Student: Which surface does this nanobody cover? The target is a bacterial DUF1653 domain-containing protein.

Target sequence: MQLGIYRHYKGREYLVIGIAKYEENLEDMVIYQALYDDYTLWARKREVFEEQVDIPEAGYSGPRFQFVRPFTPEDLVAHPQALWTAR

Starting nanobody: DVQLVESGGGSVQAGGSLRLSCAASGKTPRILLYGWFRQAPGKEREGVAAGNSVDGSTYYADSVKGRFTVSLDNAENTVYLQMNSLKPEDTALYYCAAEFLFEIDDDGPLLALYWGQGTQVTVSS

Tutor: It covers a largely nonpolar stretch from target F71 to L83, plus the strand at I17 and nearby L3. Numbering is sequential along each chain, with no antibody scheme. All structures and binding outcomes here are computed rather than measured.

Student: What do the binder substitutions G35V and Y59A do?

Tutor: Predicted affinity falls, so the start remains the running best. In CDR2, Y59 rests against target P73, E74 and V77, while CDR1's G35 grazes target L76. The variant has no reliable pose, but losing the ring or crowding position 35 could explain the drop.

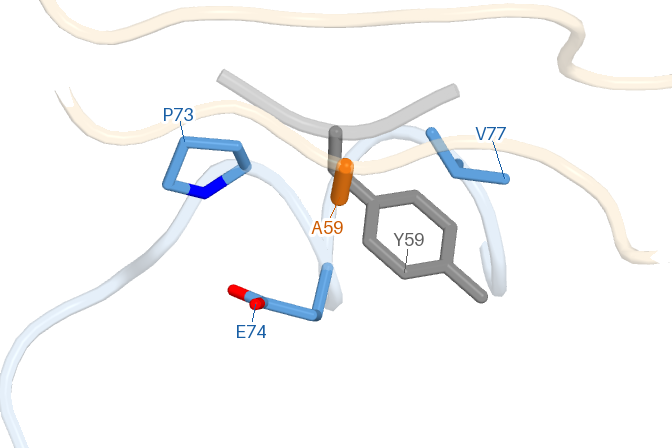
Y59A beside target P73, E74 and V77, with the old side chain gray, the new one orange and target residues blue. These views use one predicted model apiece and draw its polar contacts as dashes; a bond that most other predictions lack is treated as absent in the text.

Student: How about S57I with L110I?

Tutor: Predicted affinity falls sharply. CDR2's S57 skims target P73, and CDR3's L110 lies against target I17. Isoleucine branches near the backbone and may fit poorly, though the new contacts are too uncertain to tell.

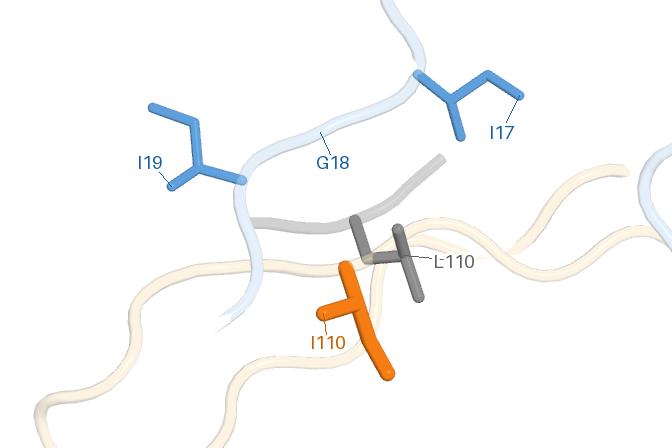
L110I with target I17, G18 and I19.

Student: And A50W with L111R?

Tutor: This trial also lowers predicted affinity greatly. CDR2's A50 nestles against target P73 and L76. CDR3's L111 contacts target L3 and I17, pairing backbones with the latter. No dependable pose emerges; bulk or charge may be unwelcome on these nonpolar patches.

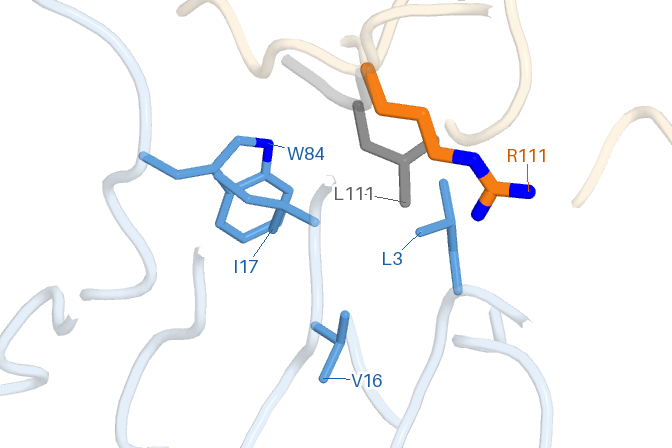
L111R laid onto the earlier pose, with target L3, V16, I17 and W84.

Student: What comes of N52D and E99L?

Tutor: Predicted affinity rises markedly, and both enter the running best. Binder position 52 touches target P73 before and after. In CDR3, E99 only brushes target F71, whereas L99 packs against target W84. Replacing a charge near aromatic rings plausibly helps, but neither substitution is tested alone.

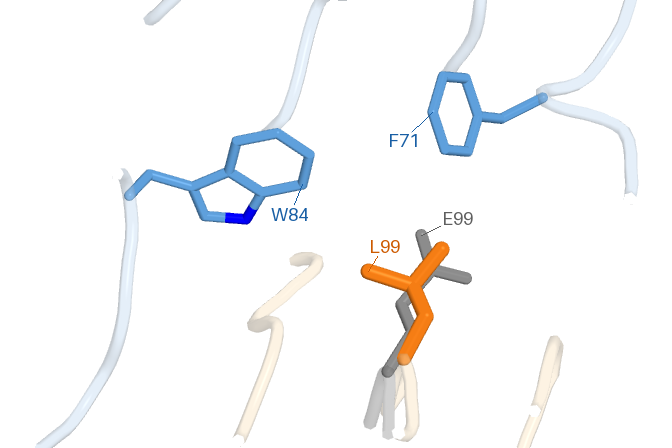
E99L with target F71 and W84.

Student: What about L33I and A112F?

Tutor: Predicted affinity falls, so neither stays. CDR1's I33 keeps leucine's contacts with target F71, T72 and P73 and adds L76, which binder A50 loses. In CDR3, F112 hardly reaches target W84, just like alanine. Other packing is gained, so the contacts don't readily explain the decline.

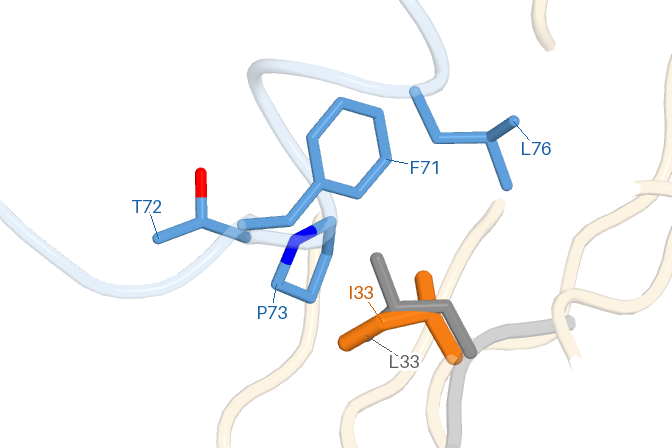
L33I with target F71, T72, P73 and L76.

Student: And G51L with D52I?

Tutor: There is a large fall in predicted affinity. In the running best, binder G51 grazes target P73 and D52 leans on it. The variant cannot be placed with confidence; the added nonpolar bulk might distort CDR2.

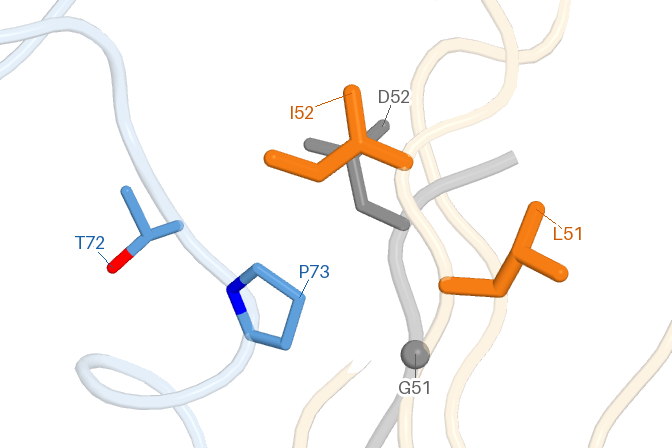
G51L and D52I with target T72 and P73.

Student: How do P109E and L113F fare in CDR3?

Tutor: They lower predicted affinity. Binder P109 sits against target L3, which E109 only skims. F113 keeps a backbone hydrogen bond to target T85 and contact with L76, but trades W84 for F71, A82 and L83. Broader contact is no guarantee of improvement.

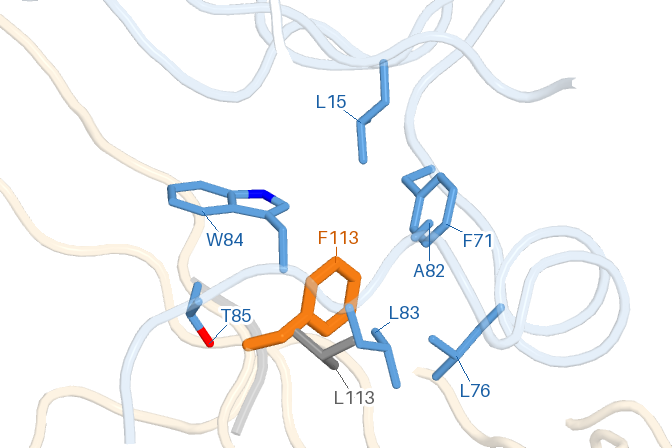
L113F with target F71, L76 and A82 through T85.

Student: What happens with L110W and L113E?

Tutor: Predicted affinity rises, and both are carried forward. Where L110 now only brushes the target, W110 spreads over its I17 through A20, I31 and W84, and hydrogen-bonds to the I19 backbone. E113 gives up leucine's packing against target L76 and W84, but contacts L83, adds hydrogen bonds to the L83 and W84 backbones, and keeps the T85 bond. Either the broad ring or the polar bonds could anchor CDR3.

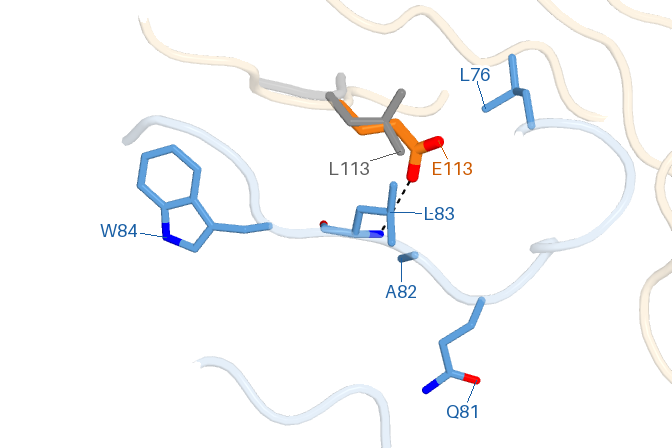
L113E with target L76 and Q81 through W84.

Student: And T28D with P109E?

Tutor: Predicted affinity drops steeply, leaving no trustworthy pose. CDR1's T28 has no consistent target contact, while binder P109 touches target L3. Losing proline's rigidity or disturbing CDR1 might be responsible.

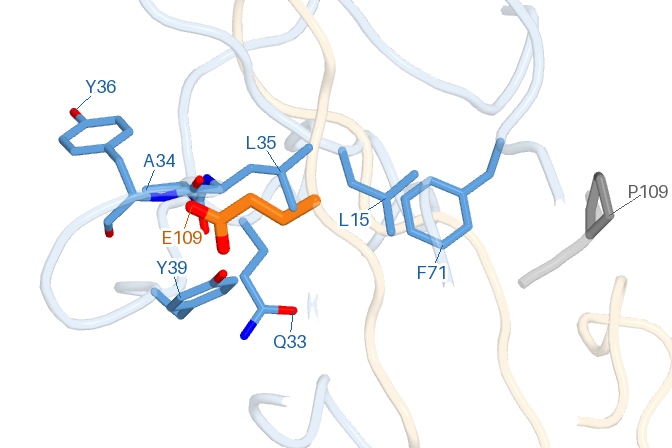
P109E laid onto the earlier pose, with target L15, Q33 through Y36, Y39 and F71.

Student: What do Y34M and G108N change?

Tutor: Predicted affinity holds about level, and the running best stands. CDR1's position 34 grazes target L76 either way. CDR3's N108 just reaches target I19, where glycine has no steady contact. Gains and losses elsewhere, mostly around target W84, may cancel.

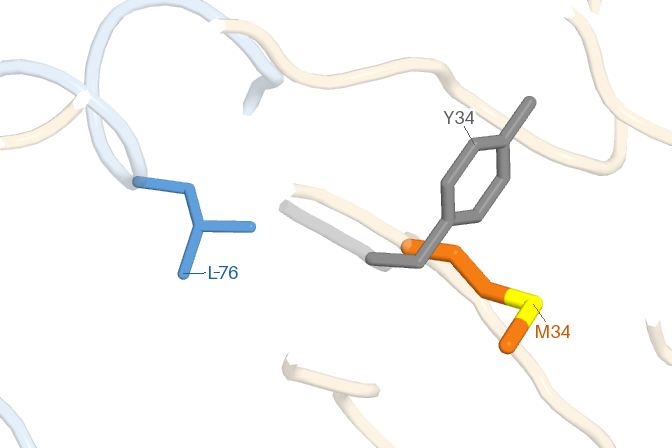
Y34M with target L76.

Student: How about L33F and E113Y?

Tutor: Predicted affinity falls a long way. Binder L33 fits against target F71, T72 and P73, and E113 hydrogen-bonds along target L83 to T85. Aromatic rings may crowd either site, though the variant's placement is unresolved.

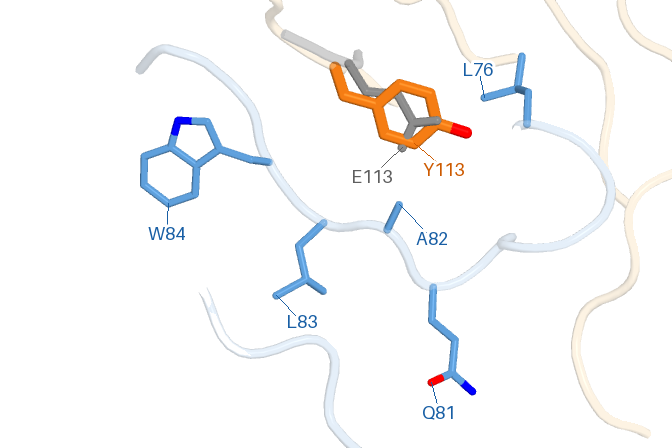
E113Y with target L76 and Q81 through W84.

Student: And L99Y with Y114I?

Tutor: The pair reduces predicted affinity. Y99 packs against target L76 and L83, where L99 now merely grazes F71. However, CDR3's I114 loses tyrosine's hydrogen bond to the target A86 backbone, and binder L33, L111 and A112 lose some packing. Those losses may outweigh the gain.

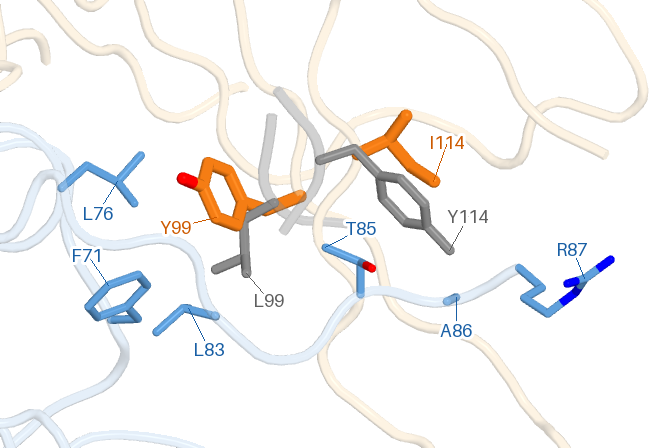
L99Y and Y114I with target F71, L76, L83 and T85 through R87.

Student: What follows from A50S and Y114K?

Tutor: A steep fall in predicted affinity, without a reliable pose. Serine brings a hydroxyl to where binder A50 meets nonpolar target P73 and L76, and lysine may disrupt Y114's bond to target A86. Either could be costly.

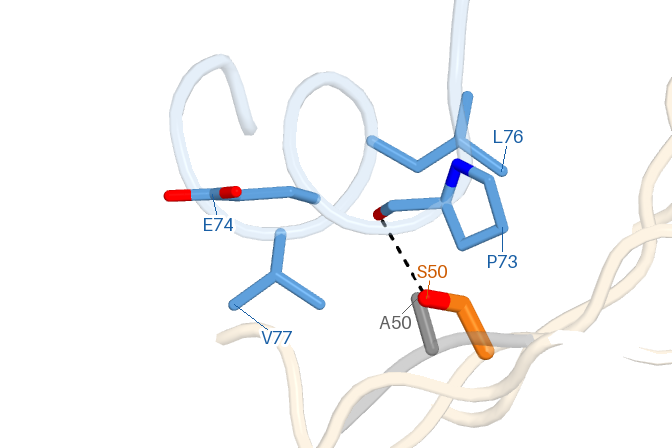
A50S with target P73, E74, L76 and V77.

Student: What about Y59M and Y114F?

Tutor: Predicted affinity falls heavily. M59 still touches target P73, E74 and V77, but F114 loses the A86 hydrogen bond and only skims target T85 and R87. Binder E113 also loses its backbone pairing with target W84, and A50 its contact with L76. The grip on the target's tail may loosen, although methionine could also be a poor stand-in for a ring.

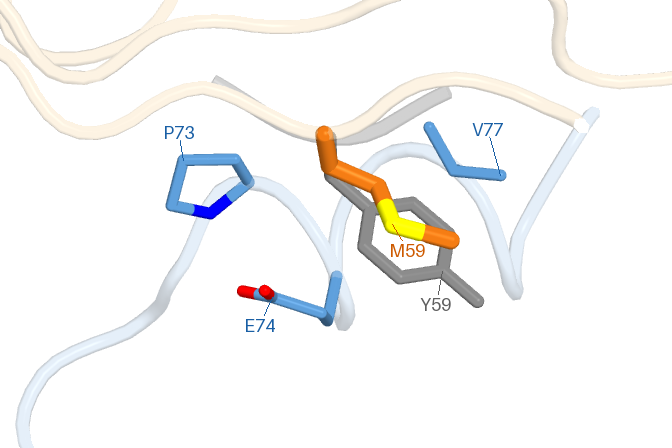
Y59M with target P73, E74 and V77.

Student: And G108N together with P109E?

Tutor: Predicted affinity rises, making this the running best. Unlike glycine, N108 hydrogen-bonds to the target I19 backbone, while E109 trades proline's packing against target L3 for glancing contacts. Neither substitution brings a gain in its earlier pairings, so perhaps removing proline lets asparagine reach the strand.

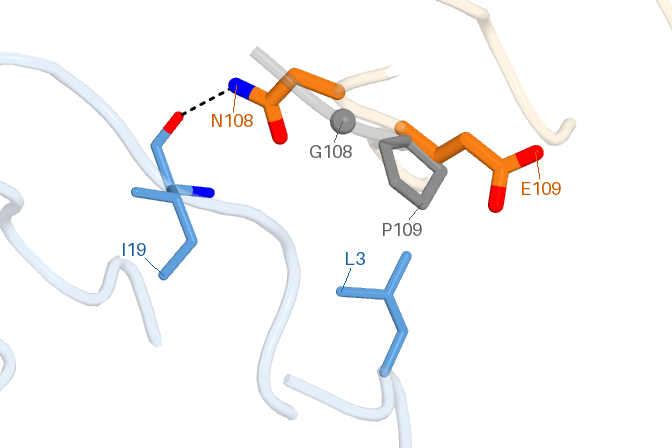
G108N and P109E with target L3 and I19.

Student: How do N108K and L111F do?

Tutor: Predicted affinity falls, and both are dropped. K108 packs against target I19 and forms a salt bridge with D28, but loses the I19 hydrogen bond and approaches the target's like-charged K21. F111 keeps leucine's contacts and adds packing against target I17. Hydrogen bonds to target W84 and A86 also disappear, so lost bonds and repulsion may outweigh the additions.

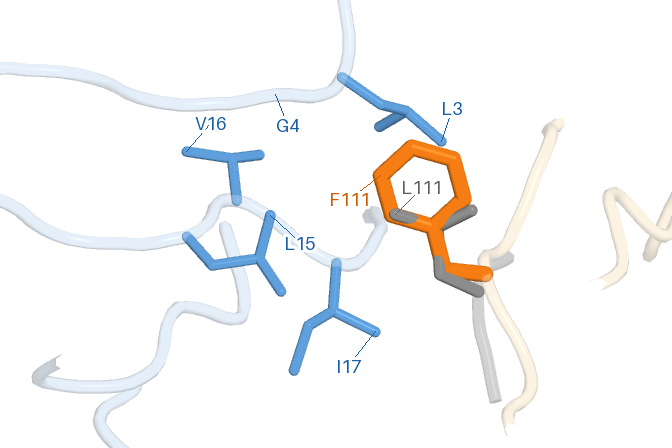
L111F with target L3, L15 and I17.

Student: Which design is best overall?

Tutor: The one carrying N52D, E99L, G108N, P109E, L110W and L113E. Its predicted affinity is far above the start's, and its interface is modelled with confidence.

Final sequence: DVQLVESGGGSVQAGGSLRLSCAASGKTPRILLYGWFRQAPGKEREGVAAGDSVDGSTYYADSVKGRFTVSLDNAENTVYLQMNSLKPEDTALYYCAALFLFEIDDDNEWLAEYWGQGTQVTVSS

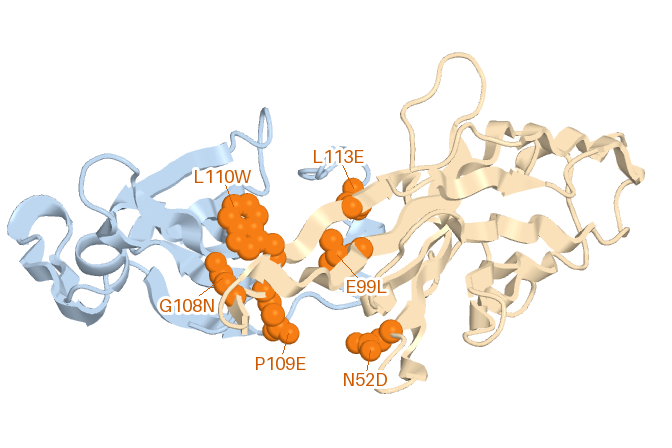
The whole final complex, with the target pale blue, the binder pale orange and side chains that differ from the start as orange spheres.

Student: So what does this target want from a binder?

Tutor: Around target F71 to P80, the predictions favor close, mostly nonpolar packing: leucine at binder positions 33 and 99, a small alanine at 50, and aromatics at 37 and 59, with D52 alongside.

Along the target's I17 to A20 strand, they favor a broad W110, an aliphatic L111 and a hydrogen-bonding N108 paired with E109. At the target's L83 to A86 tail, they favor binder E113 and Y114 bonding to exposed backbone.

They disfavor bulk or polarity at binder position 50, extra bulk at 33 or 51, positive charge at 108 or 111, and replacing Y59 or Y114. Because every trial changes two residues, each single-position preference remains an inference.